# Designing a minibinder against a cyclase family protein

The target is a cyclase family protein, possibly shown here as just one domain. The binder is an 84-residue minibinder built largely from helices.

Target sequence: MNRKARRFIDLSVPLDRLAKEPFPPEIQYNSHEEGAVQAAQYFGLQPTDFPEQKAWASETVTLTTHTGTHVDAPWHYWPTSEGEPAKTIDQLPLEWFYGDGVLLDFSEKPSGYEITVKDVKQKLAQIEYELKPFDIVLIRTDADKRYYEAHYFQSHAGVSAEATHWLIDQEIKVMGTDGWGWDIPFSVQAADYKQNPRDGVLWAAHYVGKEKEYCQIEKLANLEQLPRPYGFTVSVFPVKVKGASAGWARPVAIFEEEE

Starting binder sequence: GRYFTFTPQMLAADDRQMALLQELARNPGDKEALRQLEELMEELEELGKDDPDMNFFYLANYAFFRMFMFELSRRVGKQLWKPK

Backbone model:
């Protein structure tokens, strides 16, 4: 028996009742003993008919399609994209969700910092990488380190509309962040707008989806564990929720053993 | 864009706000939790009168509180709070 020399890094957060979200997922855990009672009732048996009075364990989960690590579909941003009805998560090409990964590290930026086109270009030059069509770009802010802390929702840098548009012009279809959202925190946007009302502040990078078709990964984790900024594969297939604006995913970085 | 570094006072306020929001998610009728949230917003507003960074933090936290209360009201099917 032989296994391939591969290494995986899990880029997701757990779906967890203890998450510091105002509305964390609800999870009802049913034990193996509860399963035996259920099975006995369903089929007219006794729990003692099952070994050690144990049958299936199961869980019932209540959450949104945007809870935990997930992929946003164009439908999330606007009813149309590039003049056509916006795709829901179940309608997107699978080849978008498997490709070469590129890490852009902005973890030194403060909460609410808006990453510019210049910032992205400088980071790419610094790591000596040129984007290819369908590369999967990952923005590291380190916000996931605060996923179980109350200020998680306010503690990330975000990507500007102009930087987002530029990435799409490089034929990047899937891009992601370890922050709560792709833009700077929404509550920060709202505060900024309230102090100085103007166009282009509220959800500006998401609204690029009206003009250009693309997907965002939000609430990534463990980007600090990536040993290099490129030279790995990303798998980020979203769960096929029919007609939905997003799907949960368990993104992984895949490294082929060099020896 | 507009950004700031969290101070210990801001972190403590976020801890208090999140705890109260989660209590309301569990018990939407908990009027004491709502009263304490409103009190917290008033405290942040007062602190922000002489501190522009705290004022910005207040505005962001009020926006988050407002979002939560409207979403909670929608989930339970009745108006639990309205801005003054």
């Amino acid at each position: 028996m032989n296994r391939k020399a591969r290494r995986f890094i899990d880029l997701s957060v757990p779906l967890d009742r203890l998450a510091k979200e105002p509305f964390p997922p609800e999870i009802q855990y049913n034990s193996h003993e509860e399963g035996a009672v259920q099975a006995a009732q369903y089929f007219g048996l006794q729990p003692t008919d099952f070994p050690e009075q144990k049958a299936w364990a199961s869980e019932t989960v209540t959450l949104t399609t945007h809870t935990g690590t997930h992929v946003d579909a164009p439908w999330h941003y606007w009813p149309t994209s590039e003049g056509e009805p916006a795709k829901t998560i179940d309608q997107l090409p699978l080849e978008w969700f498997y490709g070469d990964g590129v890490l852009l590290d902005f973890s030194e930026k403060p909460s609410g910092y808006e990453i510019t086109v210049k910032d992205v270009k400088q980071k790419l030059a610094q790591i000596e990488y040129e984007l290819k069509p369908f590369d999967i770009v990952l923005i590291r802010t380190d916000a996931d380190k605060r996923y179980y802390e109350a200020h998680y929702f306010q503690s990330h840098a975000g990507v500007s509309a102009e930087a987002t548009h530029w990435l799409i012009d490089q034929e990047i279809k899937v891009m992601g962040t370890d922050g709560w959202g792709w833009d700077i925190p929404f509550s920060v946007q709202a505060a900024d707008y309230k102090q100085n009302p103007r166009d282009g502040v509220l959800w500006a990078a998401h609204y690029v989806g009206k003009e250009k078709e693309y997907c965002q990964i939000e609430k990534l984790a463990n980007l600090e564990q990536l040993p290099r900024p490129y030279g790995f594969t990303v798998s980020v297939f979203p769960v096929k929720v029919k007609g939905a604006s997003a799907g949960w995913a368990r993104p992984v970085a895949i490294f082929e053993e060099e020896e | 864009g507009r950004y700031f570094t969290f101070t210990p006072q801001m972190l403590a306020a976020d801890d208090r706000q999140m705890a109260l929001l989660q209590e309301l998610a569990r018990n939407p009728g908990d009027k004491e939790a709502l009263r304490q949230l409103e009190e917290l917003m008033e405290e942040l507003e007062e602190l922000g009168k002489d501190d522009p960074d705290m004022n910005f933090f207040y505005l962001a936290n009020y926006a988050f509180f407002r979002m939560f209360m409207f979403e909670l009201s929608r989930r339970v099917g009745k108006q639990l709070w309205k801005p003054k």

The target's site has three loop stretches, A19 to P24, P110 to E114 and A150 to S155, plus helical residues between S187 and Q195. The binder meets it with its N-terminal loop, helix 1 and helix 3. The structures here are models, and every verdict on stronger, weaker or unchanged binding is also a computation, not a measurement.

Each candidate below is compared with the reference, meaning the best design so far. An edit is carried forward only when its candidate becomes the new reference.

## Helix 3 against the target's helical face, and helix 1 against the A19–P24 loop

The opening candidate carries A60M, in helix 3 of the binder. On this prediction, A60M would make binding stronger, and it becomes the reference. The original A60 touches only the target's S187. M60 reaches Q154, S187 and V188, while the binder's F56 gains contact with Q195 and A63 lets go of S187. A longer hydrophobic side chain probably covers more of this surface than alanine's single methyl can.

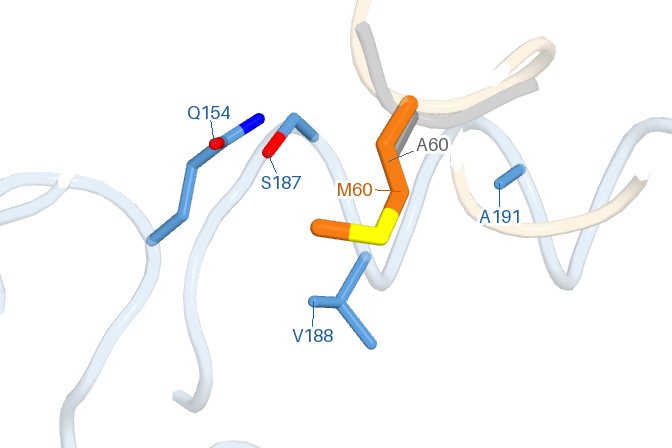
A60M in close-up, with the old side chain in gray, the new one in orange and target residues Q154, S187, V188 and A191 in blue. Throughout, dashed lines are the polar contacts of just the one model drawn; the text counts only contacts that most of the models share.

Next comes M18V+Q22M, two edits in helix 1. The predicted binding call for the pair against the target is a large loss, so the reference stands. In the reference, M18 lies against the target's K20, E21, P22, A150 and F153, and the side chain of Q22 hydrogen-bonds to the backbone of A19 and E21. V18 keeps only A150, and M22 touches K20 and P24 without those hydrogen bonds. Valine's shorter reach and methionine's inability to replace glutamine's hydrogen bonds may both matter, but the pair can't be separated here.

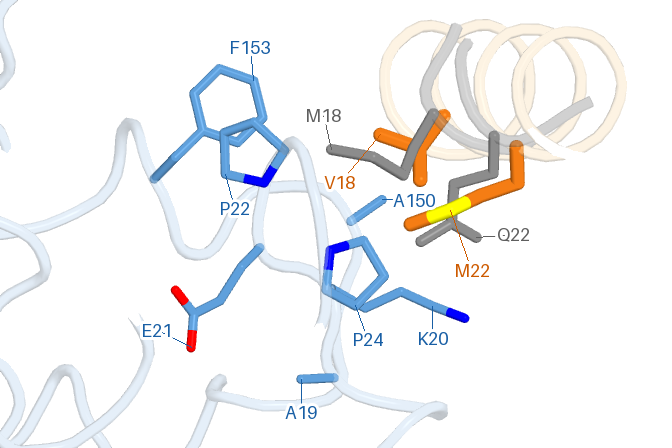
M18V and Q22M in close-up, with target residues A19, K20, E21, P22, P24, A150 and F153.

The next candidate, F56N, returns to helix 3. Evaluated computationally, this binder is expected to bind far more weakly than the reference, which is kept. F56 sits against V188, A191, D192 and Q195 of the target. With N56 the model no longer settles on a dependable arrangement, so there are no new contacts to read. A likely reason is that a small polar side chain can't stand in for a large aromatic one on this partly greasy surface.

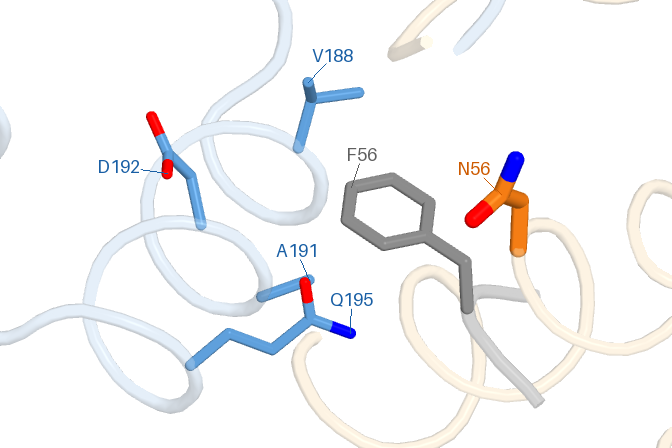
F56N in close-up, with target residues V188, A191, D192 and Q195.

## The N-terminal loop, the middle of helix 1 and position 56

F6M+M18R+R75N spreads its edits over the loop, helix 1 and helix 3. The trio is likely a severe setback by prediction, and none of it is carried forward. In the reference, F6 contacts H151, Q154 and S155, M18 covers its five-residue patch, and R75 lies along F23. The model places none of the replacements reliably. Putting a charge where M18 was is one plausible problem, though this candidate alone can't assign the blame.

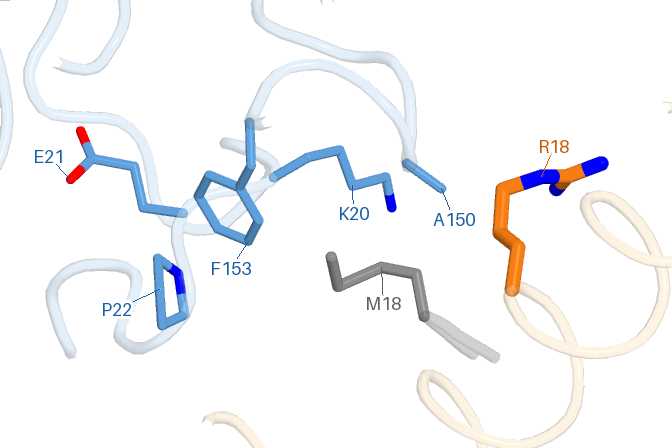
M18R in close-up, with target residues K20, E21, P22, A150 and F153.

F56V tests a smaller hydrophobic residue at position 56. If the binder takes on F56V, its engagement with the target will likely be badly impaired, and F56 stays. Valine is greasy too, yet the contacts with V188, A191, D192 and Q195 can't be confidently recovered. That suggests hydrophobicity isn't enough here, and that the size of phenylalanine counts as well.

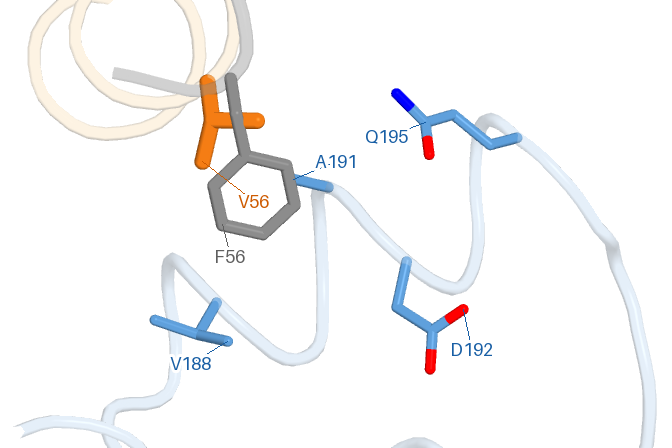
F56V in close-up, with target residues V188, A191, D192 and Q195.

G1V+F56Y pairs an edit at the start of the chain with a tyrosine at position 56. What the pair produces, where the target is concerned, is much weaker predicted binding, and the reference is unchanged. G1 has no steady contact to lose, whereas F56 has four. Tyrosine keeps the aromatic ring but adds a hydroxyl, which may be unwelcome against this surface. Because G1V came along, that remains a suspicion.

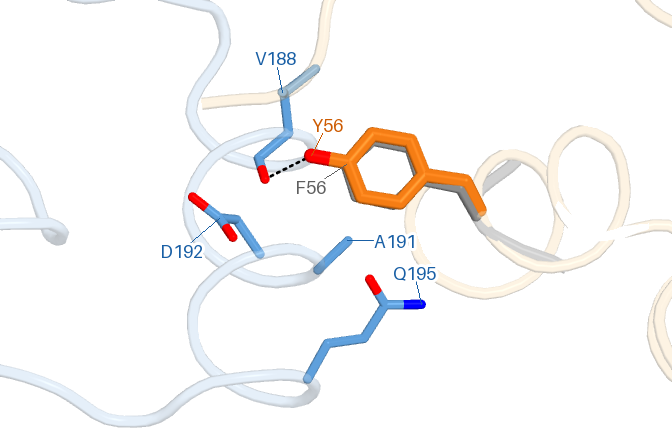
F56Y in close-up, with target residues V188, A191, D192 and Q195.

M18R now appears by itself. On this prediction, M18R would make binding much weaker, so M18 remains. This shows that the arginine alone is enough for a large predicted loss, although F6M and R75N could still have added to the earlier one. The reference's contacts with K20, E21, P22, A150 and F153 give way to an uncertain model. Arginine's charge is probably costly where methionine offers a flexible, uncharged chain.

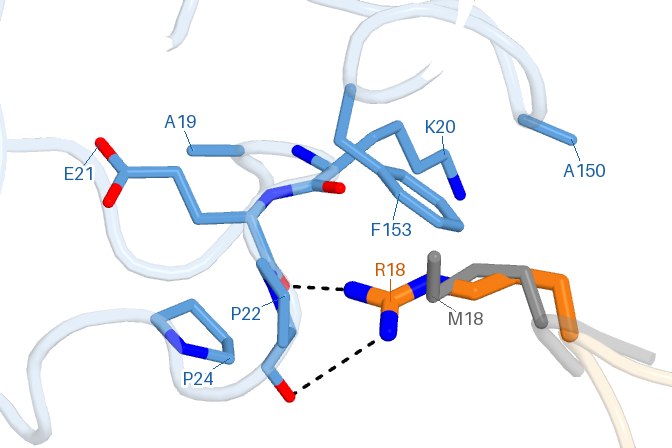
M18R as a single edit, with target residues A19, K20, E21, P22, P24, A150 and F153.

## Aromatic side chains around P22 and F153

F64Y changes a helix 3 residue by a single hydroxyl group. The predicted binding call for F64Y against the target is a loss, a clear one but not among the most severe, and F64 is retained. Both versions touch the same target residues, P22 and F153, so the contacts don't explain the result. The cost of placing a polar hydroxyl in a greasy setting is a possible reason.

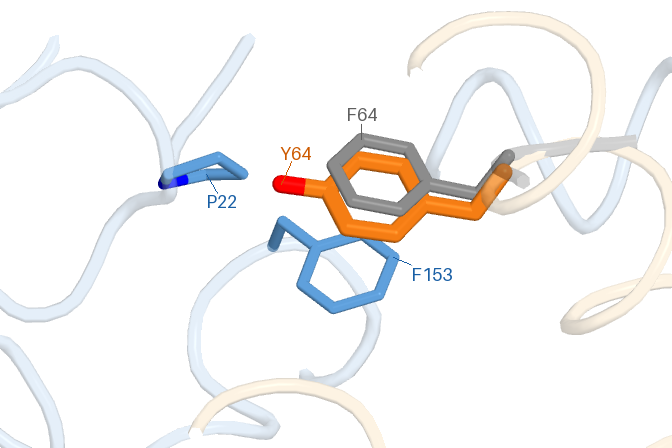
F64Y in close-up, with target residues P22 and F153.

M18F puts an aromatic ring in the middle of helix 1. Evaluated the same way, this binder is predicted to bind about as strongly as the reference, which keeps its methionine. F18 holds K20, E21 and A150 but gives up P22 and F153. Elsewhere, Q22 loses its hydrogen bond to the backbone of A19, F68 loses P22 and L72 loses F23. Those losses don't show up in the verdict; perhaps the large hydrophobic ring makes up for them.

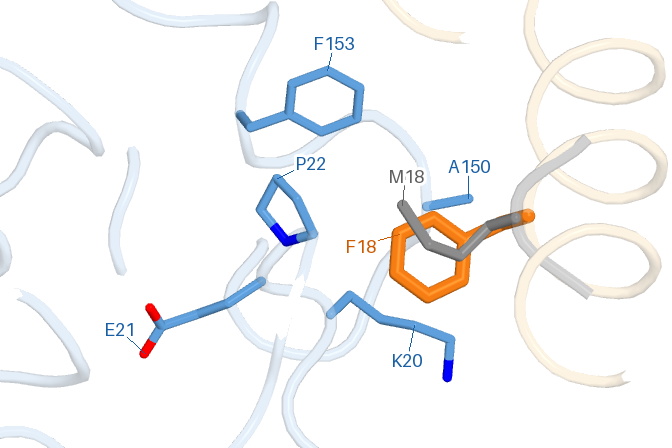
M18F in close-up, with target residues K20, E21, P22, A150 and F153.

## The N-terminal loop against P110–Y113, with helices 1 and 3

Y3E+L21M edits the loop and helix 1 together. The pair is likely an improvement, by prediction, and both edits enter the reference. Y3 touches P110, G112 and Y113, and E3 keeps P110 and Y113. M21 stays on P22, just as L21 did. F4 gains V188, while M60 loses Q154. This modest reshuffling doesn't clearly explain the gain, and the credit can't be divided between the two edits.

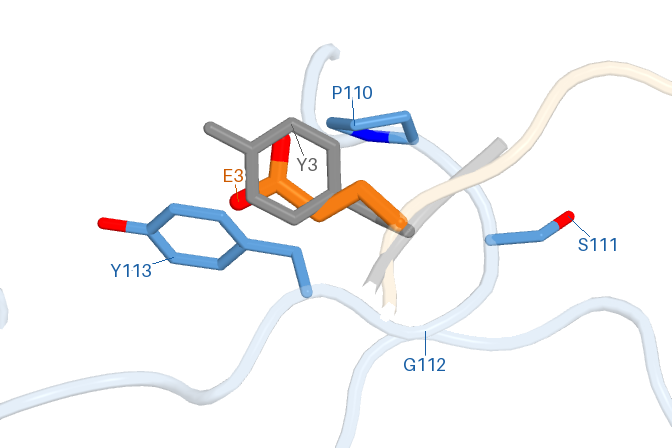
Y3E in close-up, with target residues P110, S111, G112 and Y113.

F6M+Q22F+M60P touches all three contacting parts of the binder. If the binder takes on these edits, its engagement with the target will likely be severely impaired, and the reference holds. F6's contacts, Q22's hydrogen bonds to the backbone of A19 and E21, and M60's hold on S187 and V188 all become unreadable in an unsettled model. Proline tends to disrupt helices, so M60P is a reasonable suspect, but it isn't isolated.

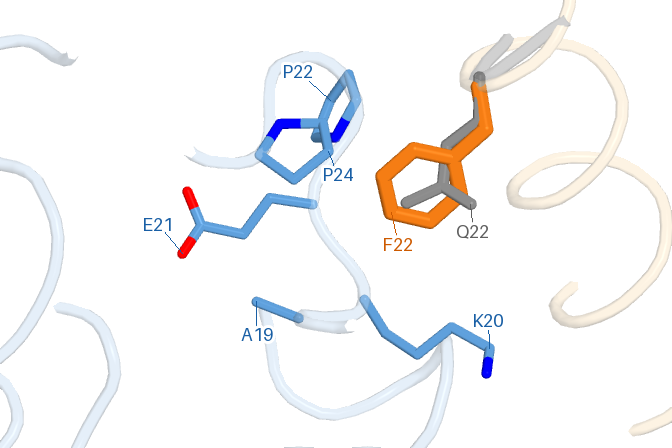
Q22F laid onto the earlier design's pose, with target residues A19, K20, E21, P22 and P24.

E3W+F56A+E71D combines one loop edit with two in helix 3. What the trio produces, where the target is concerned, is far weaker predicted binding, so nothing is adopted. E3 had been touching P110 and Y113, F56 its four-residue patch, and E71 the target's F23. No replacement has a trustworthy position. Shrinking F56 to alanine is a likely contributor, given that asparagine and valine each failed there alone, but the other two edits aren't cleared.

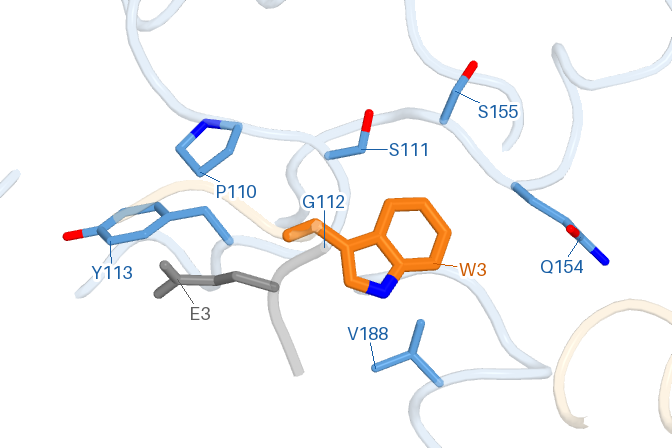
E3W in close-up, with target residues P110, S111, G112, Y113, Q154, S155 and V188.

## Helix 3 along A191–Q195, and the loop beside S111

N55D+F56G+L59I alters three nearby positions on helix 3. On this prediction, the trio would make binding much weaker, and the reference stays put. N55 only grazes Q195, while F56 covers V188, A191, D192 and Q195, and L59 covers A191 and Q195. The modelled complex loses its definition. Glycine removes the aromatic side chain altogether, which probably hurts, though the shares of N55D and L59I are unknown.

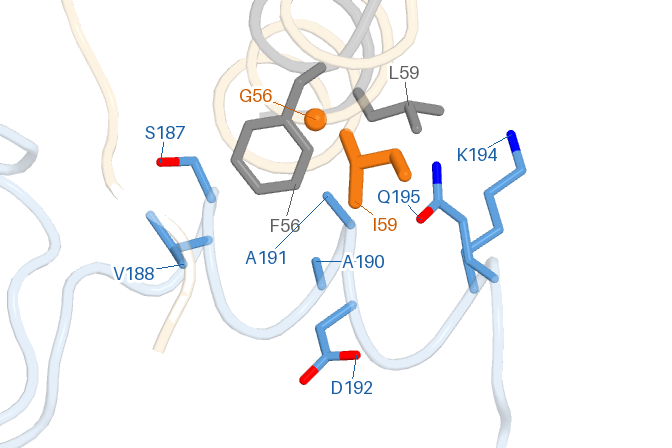
F56G and L59I in close-up, with target residues S187, V188, A190, A191, D192, K194 and Q195.

E3K+F4Y+R75E edits two loop positions and the far part of helix 3. The predicted binding call for the trio against the target is a large loss, and all three edits are dropped. In the reference, E3 meets P110 and Y113, R75 meets F23, and F4 touches S111, Q154 and V188 while its backbone hydrogen-bonds with that of S111. None of this can be read confidently afterward. Two of the edits reverse a charge, which may be disruptive, but no single culprit emerges.

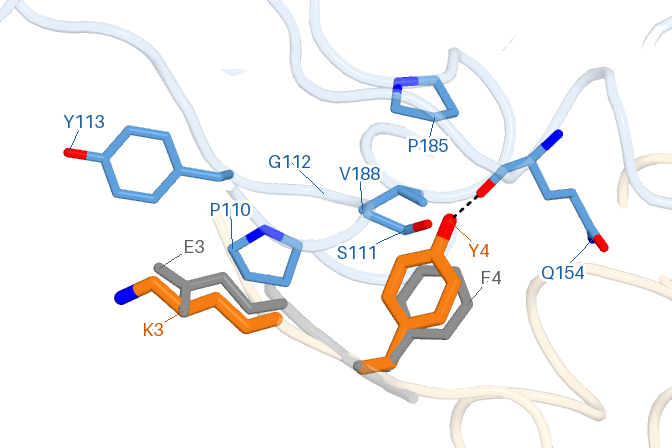
F4Y and E3K in close-up, with target residues P110, S111, G112, Y113, Q154, P185 and V188.

L47A+Y62D+R66Q changes one residue in helix 2 and two in helix 3, none with a steady target contact beforehand. Evaluated as a set, this binder is predicted to bind more strongly than the reference and replaces it. D62 and Q66 now come into marginal contact with K194, R2 gains a hydrogen bond to Q195, and F4 loses V188. A negative charge at 62 and the removal of a positive one at 66 should suit the positively charged K194. A47 still has no steady contact, and the credit belongs to the set.

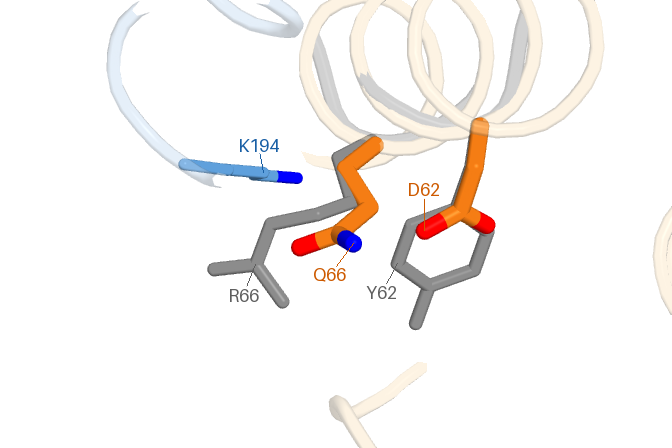
Y62D and R66Q in close-up, with target residue K194.

## The best design as a whole

This last reference is the overall best. It combines A60M, Y3E, L21M, L47A, Y62D and R66Q, and it is predicted to bind far more strongly than the starting design.

Best binder sequence: GREFTFTPQMLAADDRQMALMQELARNPGDKEALRQLEELMEELEEAGKDDPDMNFFYLMNDAFFQMFMFELSRRVGKQLWKPK

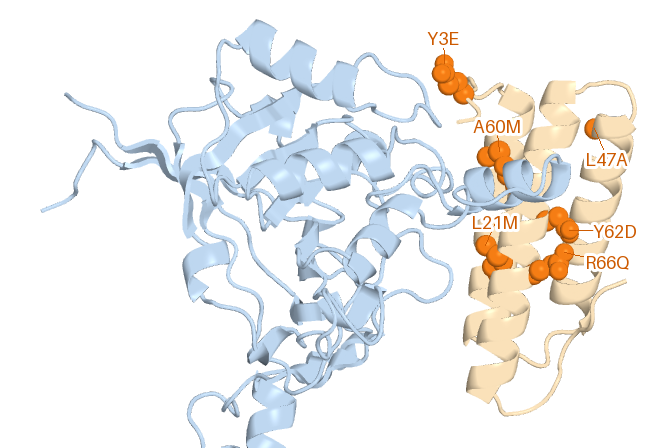
The whole complex, with the target in pale blue, the binder in pale orange and the side chains that differ from the start as orange spheres.

## What this target wants from a binder

The predictions favor a broad hydrophobic interface with a few well-placed polar contacts. Position 56 is the most demanding: phenylalanine covers V188, A191, D192 and Q195, and no substitute held up. Asparagine and valine failed alone, while tyrosine, alanine and glycine failed in company. Nearby, position 60 favors methionine over alanine, and proline is best avoided.

Against the A19–P24 loop and F153, position 18 favors a large uncharged side chain. Methionine and phenylalanine are predicted to do about equally well, and arginine is strongly disfavored. Valine also looks poor, though it was tried only alongside Q22M. Glutamine at 22 is worth keeping for its hydrogen bonds to the target's backbone, since both combinations that replaced it fared badly. Position 64 favors phenylalanine over tyrosine.

In the N-terminal loop, glutamate at 3 is acceptable in a successful pair, while tryptophan and lysine appeared only in failing sets. F4 and F6 are sensibly left alone, although neither was tested by itself. Near K194, the predictions lean toward acidic or neutral side chains at 62 and 66, a lesson that rests on one combined candidate.